The target is a bacterial GDP-mannose pyrophosphatase. The site lies mostly toward its C-terminal end, where strands, a helix and a loop present hydrophobic side chains among charged ones.

Target sequence: MPISQKWKKTGSRPLASYRIFDIREDRYLLPRNGQEAPFYVLESPDWVNVIPLTEKEEVVLIRQFRFGLNETTVEIPGGIVDTGLTPLEAGRKELLEETGYASDHWEYLGFVHPNPAFLNNRCHTFLARNARKTAETALEESEEIEVVLFPFREVKDLIRGGFIRHSLVICAFYWLELKE

Starting design, a 94-residue minibinder: MSVEELFALLRRKDIESLIEAAREIRRRVERGDSKGVGIAFRLLEMFVEDIRRNGSEEDKKKAKELAKELKELKKEVEEALKREEREERRRRGR

Backbone model:
Amino acid sequence: MPISQKWKKTGSRPLASYRIFDIREDRYLLPRNGQEAPFYVLESPDWVNVIPLTEKEEVVLIRQFRFGLNETTVEIPGGIVDTGLTPLEAGRKELLEETGYASDHWEYLGFVHPNPAFLNNRCHTFLARNARKTAETALEESEEIEVVLFPFREVKDLIRGGFIRHSLVICAFYWLELKE
Amino acid sequence: MSVEELFALLRRKDIESLIEAAREIRRRVERGDSKGVGIAFRLLEMFVEDIRRNGSEEDKKKAKELAKELKELKKEVEEALKREEREERRRRGR
Repeated sequence: MPISQKWKKTGSRPLASYRIFDIREDRYLLPRNGQEAPFYVLESPDWVNVIPLTEKEEVVLIRQFRFGLNETTVEIPGGIVDTGLTPLEAGRKELLEETGYASDHWEYLGFVHPNPAFLNNRCHTFLARNARKTAETALEESEEIEVVLFPFREVKDLIRGGFIRHSLVICAFYWLELKE
Repeated sequence: MSVEELFALLRRKDIESLIEAAREIRRRVERGDSKGVGIAFRLLEMFVEDIRRNGSEEDKKKAKELAKELKELKKEVEEALKREEREERRRRGR
């Protein structure tokens, strides 16, 4: 019997709504004992991130304070896919706002599920070739972002050395490695 | 020290570890060992600047002095990386 056929969803209700996600309770019959149990889902819009490569083969990285860690991380540009935008439109917007960079050459690399244990969204990854700085940044009040450039050839060492630990960033660079 | 030990100093991010990392980078450049020097120097610059902006007053003073030293070390690092590029081209037959 397929695993998905053993799980029966018996109810769903909203619990809370916050600026960046909603919380919902789903109830299921447990396959092992037939008892009903609650499970919790964070409902989130899709996310996007962007690997911006300059003509000099540098990657445009950002450093950002992350409240979940109370620390600054090294990441690639990205954000929420706002209502009404395609992932590509959101990627262009986030790259420009967070770094001041733009590109005329975008390639879709793929998506991942950030954490299907409790999140219902996707994170879409794009490669932006020939990225150039064209504007000043336009950060939101809750953002503090520093742009830093590294030669692309050093990214593997940044990851291997523990200077990039953000899972979605590592996934994005793995998508790029898989590109033929 | 190994490249892995140099990265460990950089991951600590405290001013004393960054001073030691700068000394190791200089030693490597002086003996002609450019492996990992470029990335290590870029990380060093980044973390020193963090302390200059957000550190204790004592650490900011040390970071300001280290930043001055890094301006000269940067030239030495750039020269070492250029030598490595010339050697690589020569091995490949240009």

The target's strands supply R63, E146 and F150, its helix E154, D157 and L158, and its loop F163. The binder faces them with helix 1 (F7, L10, R11) and helix 3 (I39 through R53). Every structure and binding outcome here comes from prediction, not measurement. Each step mutates the incumbent, the best design so far.

Step 1 makes F7H and F47Y, changing two binder rings that rest on target F163. Predicted affinity is lower. Both new rings still touch F163, and H7 also reaches target G161. Their added polarity may suit this hydrophobic patch less well.

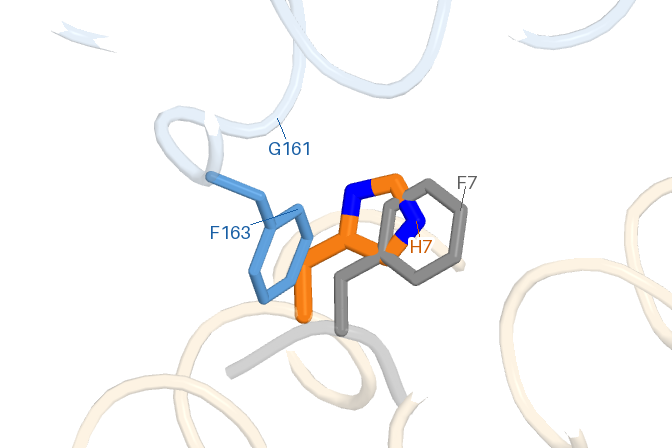
F7H beside target G161 and F163, with the old side chain gray, the new one orange and target residues blue. Here and below, any dashes link polar atoms that lie close in one sampled model; the description keeps to bonds found in a majority of the models.

Step 2 pairs F7S with D50K. Binder F7 lies against target F163, while D50 forms a salt bridge with target R63. The pair is computed to be strongly unfavorable. No reliable bound arrangement emerges, but serine plausibly gives up the ring's packing, and lysine would put a positive charge beside R63.

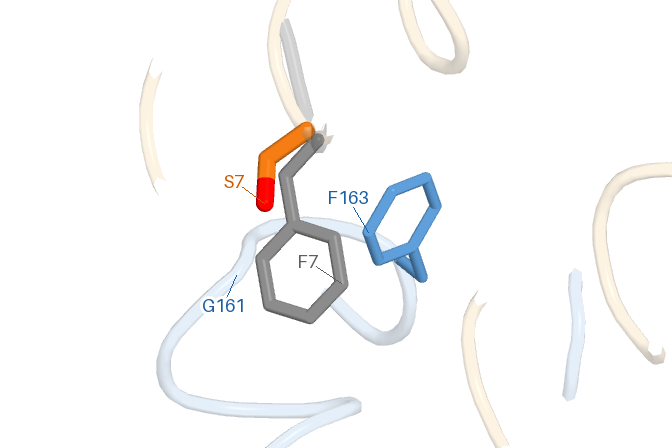
F7S laid onto the earlier design's pose, near target G161 and F163.

Step 3 tries F7M and R42F. Binder F7 touches target F163, and R42 lies along target F150 and P151 while pairing with E154. Predicted affinity is far lower, and the binder cannot be placed with confidence. Phenylalanine cannot form arginine's salt bridge, though losing the ring at position 7 may also matter.

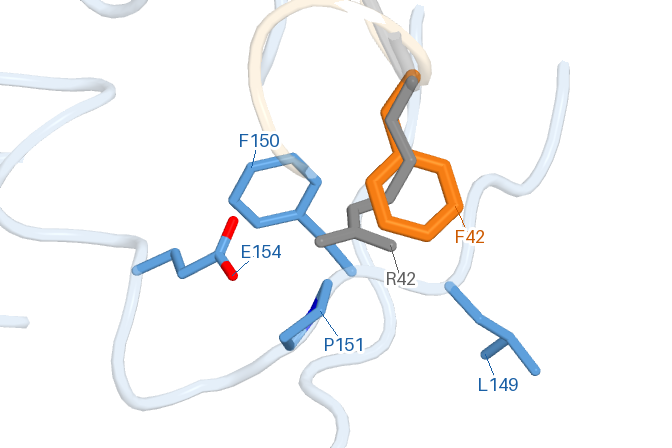
R42F with target L149, F150, P151 and E154.

In step 4, R42K and R53S replace the arginines that form salt bridges with target E154 and E146, respectively. The change is computed to be unfavorable. K42 keeps target F150 and hydrogen bonds to the L149 backbone, while S53 has no lasting partner. Losing both bridges is the likely cost: notice that conserving a charge need not conserve its pairing.

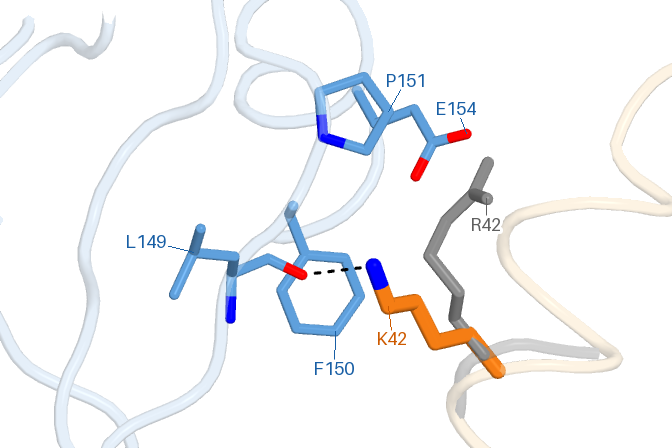
R42K with target L149, F150, P151 and E154.

Step 5 brings L10Y and L43I. Both binder leucines touch target F163, and L43 also meets F150 and L158. The result is much lower predicted affinity, with no trustworthy pose. Tyrosine's bulk or isoleucine's branching near the backbone could disturb a close fit; this step cannot separate them.

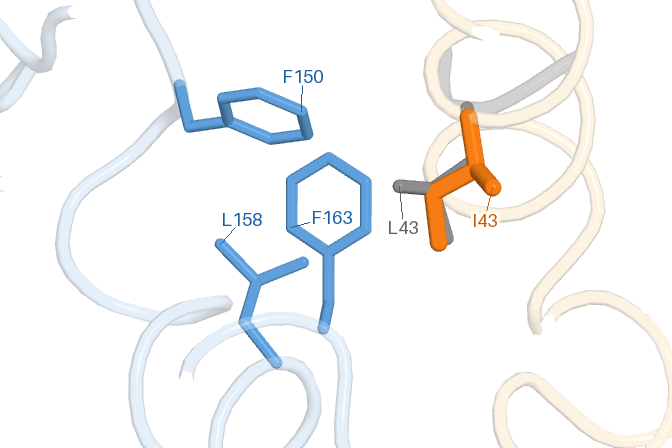
L43I among target F150, L158 and F163.

Step 6 makes D50E and R53Q, at binder residues paired with target R63 and E146, respectively. Predicted affinity comes out lower. E50 keeps the bridge to R63, but Q53 makes no persistent contact, which suggests that the missing E146 bridge contributes.

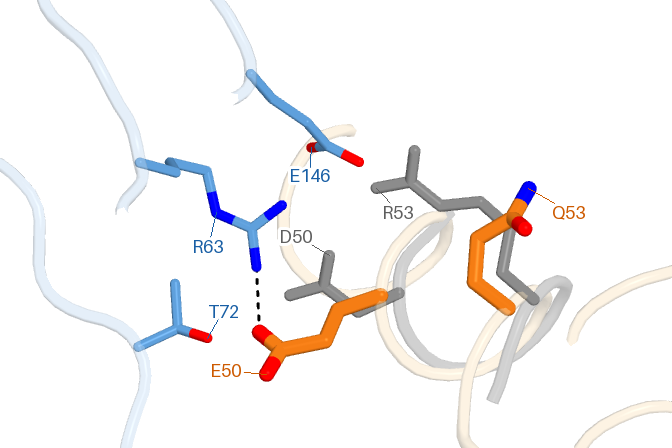
D50E and R53Q with target R63, T72 and E146.

Step 7 introduces I39W and D50W. Binder I39 sits against target E154, D157 and L158, and D50 pairs with target R63. These mutations are computed to be highly unfavorable, and the binder's position becomes uncertain. Two large rings may crowd the interface, and tryptophan offers R63 no opposite charge.

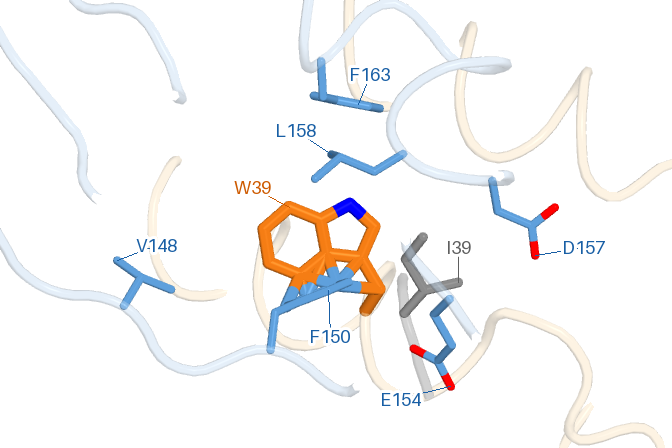
I39W with target F150, E154, D157, L158 and their neighbors.

Step 8 applies R42E and R53T to the arginines bridging to target E154 and E146. Predicted affinity is far lower, and no dependable complex is modelled. Both target glutamates would lose their positive partners, and E42 probably repels E154. The starting design is still the incumbent.

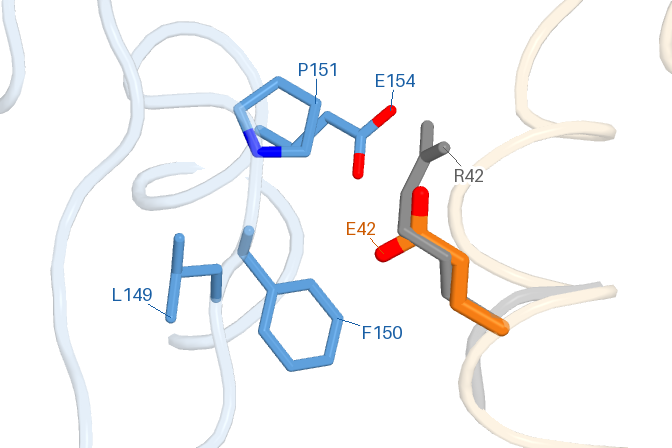
R42E with target L149, F150, P151 and E154.

Step 9 makes G36V in a binder loop and E45V in helix 3, where neither original residue holds a contact with the target. The pair is computed to be favorable, and both mutations pass into a new incumbent. V36 just grazes target D157, V45 makes no lasting contact, and the backbone of binder I39 gains a hydrogen bond to target E154. Replacing a flexible glycine may steady the approach to helix 3, but neither mutation is tested alone.

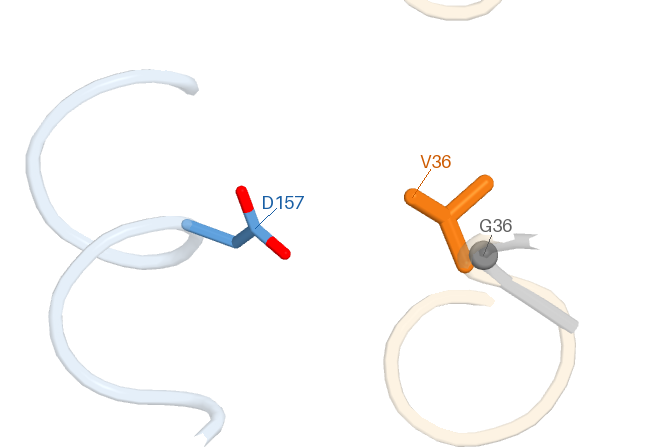
G36V beside target D157.

Step 10 combines F7V and L43Y. In this incumbent, F7 touches target G161 and F163, and L43 sits among target F150, L158 and F163. Predicted affinity is much lower, with no convincing placement of the binder. Tyrosine may be too large and polar for leucine's space, and valine too short to replace a ring.

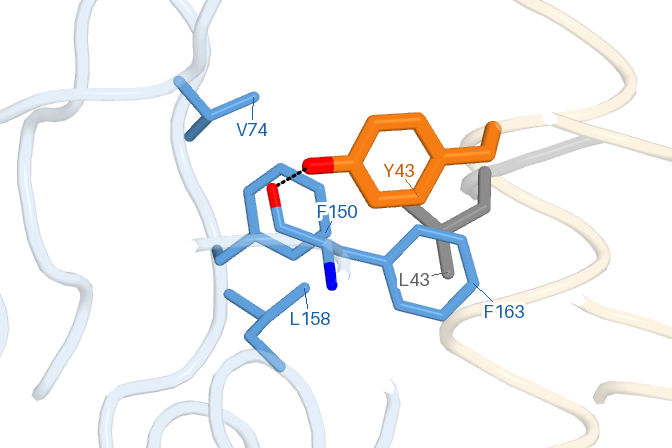
L43Y among target V74, F150, L158 and F163.

Step 11 tries L10F and R42I. Binder L10 contacts target F163, while R42 contacts target F150, P151 and E154. The combination is computed to be strongly unfavorable and leaves the pose unresolved. Isoleucine cannot bridge to E154, and a ring at position 10 may crowd F163.

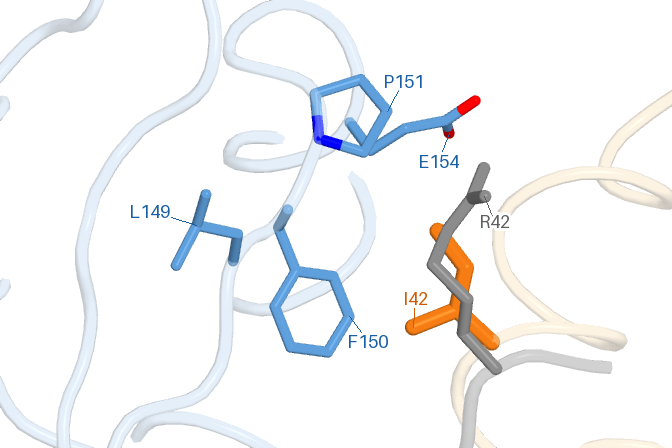
R42I with target L149, F150, P151 and E154.

Step 12 makes D50E and R53E, again at the partners of target R63 and E146. Here predicted affinity is far lower. E50 retains its bridge and binder M46 picks up target V148, but E53 finds no stable partner. Reversing the charge near E146 may cost more than neutralizing it as in step 6, although the two steps start from different incumbents.

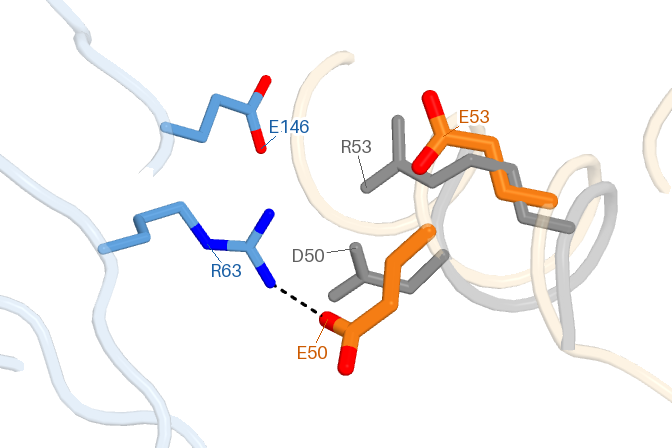
D50E and R53E with target R63 and E146.

Step 13 pairs E4D with R11F. Binder E4 has no regular target contact, whereas R11 hydrogen bonds to the backbone of target G161 and lies along G161, G162 and F163, near R165. The pair is computed to be very unfavorable, without a reliable pose. Phenylalanine would remove a like charge near R165, but its side chain cannot make that hydrogen bond, which is plausibly the greater loss.

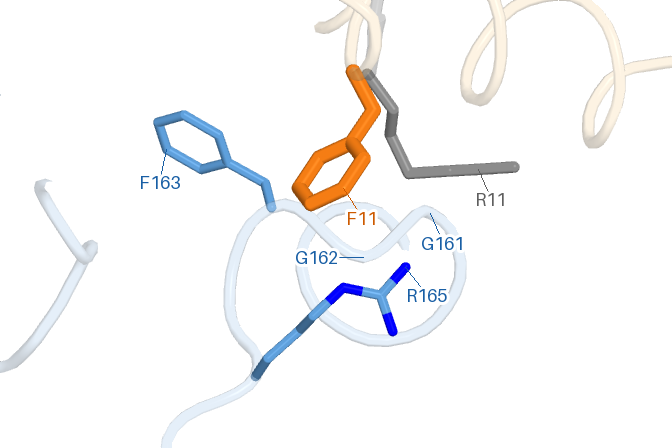
R11F with target G161, G162, F163 and R165.

In step 14, F7H and R11N change two residues that both cover target G161 and F163. Predicted affinity is sharply lower. H7 keeps those contacts, and N11 still hydrogen bonds to G161 and touches F163, but loses the packing on target G161 and G162. Binder I39 also loses its hydrogen bond to target E154. Arginine's length may therefore matter as well as its hydrogen bond, though H7 could share the blame.

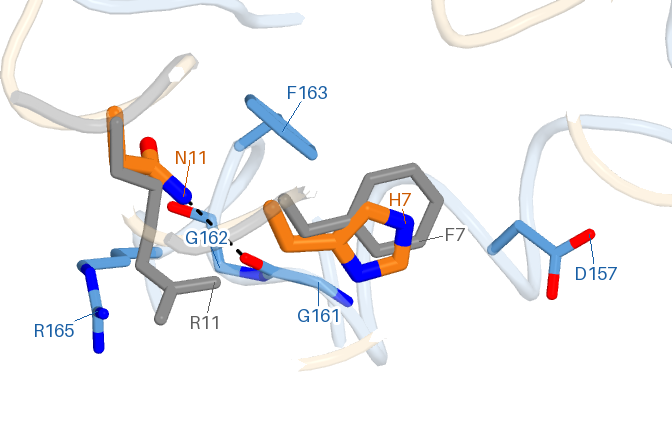
R11N and F7H with target D157, G161, G162, F163 and R165.

Step 15 makes L10Y and I39A. Binder L10 touches target F163, and I39 rests on target E154, D157 and L158. Together they are computed to be strongly unfavorable, and no clear bound position is found. One side chain grows while the other shrinks, and without contacts this step alone cannot assign the cause.

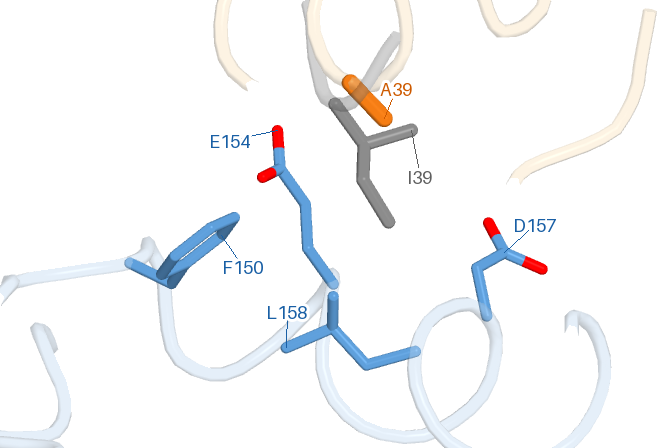
I39A laid onto the earlier design's pose, with target F150, E154, D157 and L158.

Step 16 combines L43I, at the contact with target F150, L158 and F163, and R53E, at the bridge to target E146. Predicted affinity is lower. I43 keeps the same neighbors while E53 disengages, so the broken bridge is the likelier cause. Since I43 can fit here, suspicion for step 5 shifts toward L10Y.

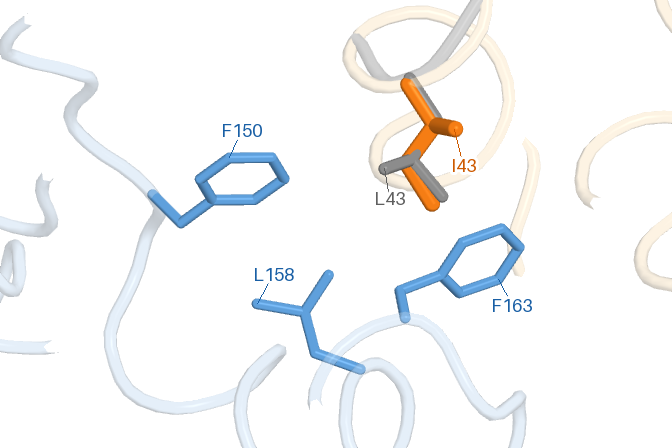
L43I among target F150, L158 and F163.

Step 17 tries R11V and R42K, replacing the arginines that bond to the target's G161 backbone and E154 side chain. This is computed to be highly unfavorable. V11 touches only target F163, and K42 again takes target L149 and F150 without bridging to E154. Binder F7 gains target D157, but I39 loses its backbone hydrogen bond. The lost polar contacts probably outweigh the gains.

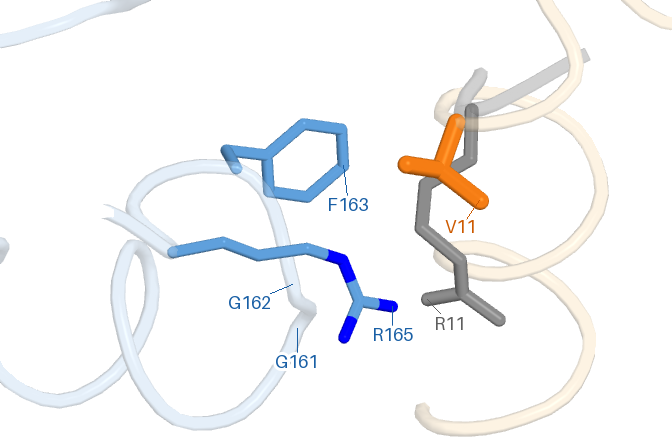
R11V with target G161, G162, F163 and R165.

Step 18 makes I39A and E76D. Binder I39 lies on target E154, D157 and L158, while E76, in binder helix 4, has no sustained target contact. Predicted affinity is higher, and this variant becomes the incumbent. A39 gives up L158 but keeps the other contacts and the backbone hydrogen bond. Binder V36 now packs against target D157, and R42 against E154. A smaller side chain may let its neighbors settle closer, though a contribution from E76D cannot be excluded. The result also points to L10Y as the likely trouble in step 15.

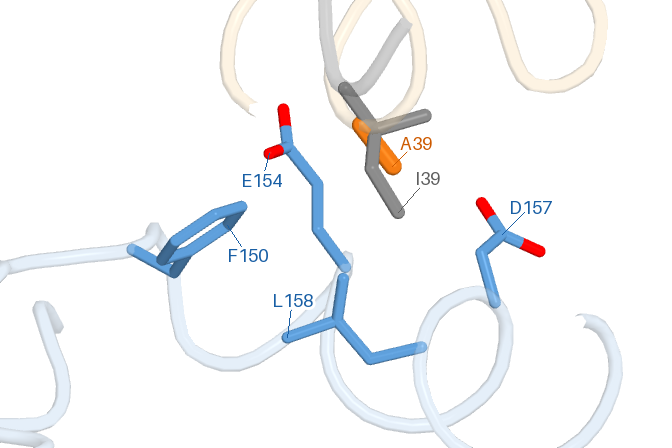
I39A with target F150, E154, D157 and L158.

This design is the best overall. It carries G36V, I39A, E45V and E76D, and its predicted affinity is far higher than that of the start, with a confidently modelled interface.

Final design: MSVEELFALLRRKDIESLIEAAREIRRRVERGDSKVVGAAFRLLVMFVEDIRRNGSEEDKKKAKELAKELKELKKDVEEALKREEREERRRRGR

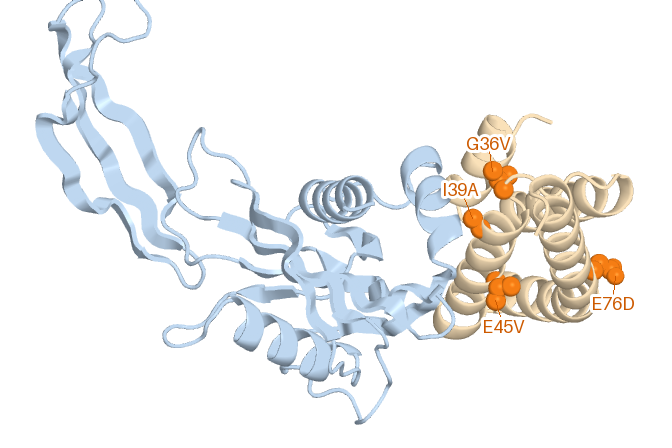
The whole final complex, with the target pale blue, the binder pale orange and side chains that differ from the start as orange spheres.

The predictions favor a hydrophobic center around target F163, formed by binder F7, L10, L43 and F47, with L43 also reaching target F150 and L158. Keep phenylalanines at 7 and 47 and leucines at 10 and 43. Variants with smaller or more polar residues at 7, or aromatic rings at 10 or 43, all have lower predicted affinity. Because mutations always come in pairs here, such preferences at single positions remain inferences.

Around that center, the predictions favor arginine at binder position 11 for the target's G161 backbone, at 42 for target E154 and at 53 for target E146. An acidic residue at 50 pairs with target R63, on which binder M46 also rests. Avoid removing or reversing these charges, and do not assume that lysine can stand in for R42.

Both computed gains leave those side chains intact and include a change facing the target helix at E154 and D157. There the predictions favor valine at binder position 36 and a small residue such as alanine, rather than a bulky ring, at 39, with its backbone hydrogen bonded to target E154.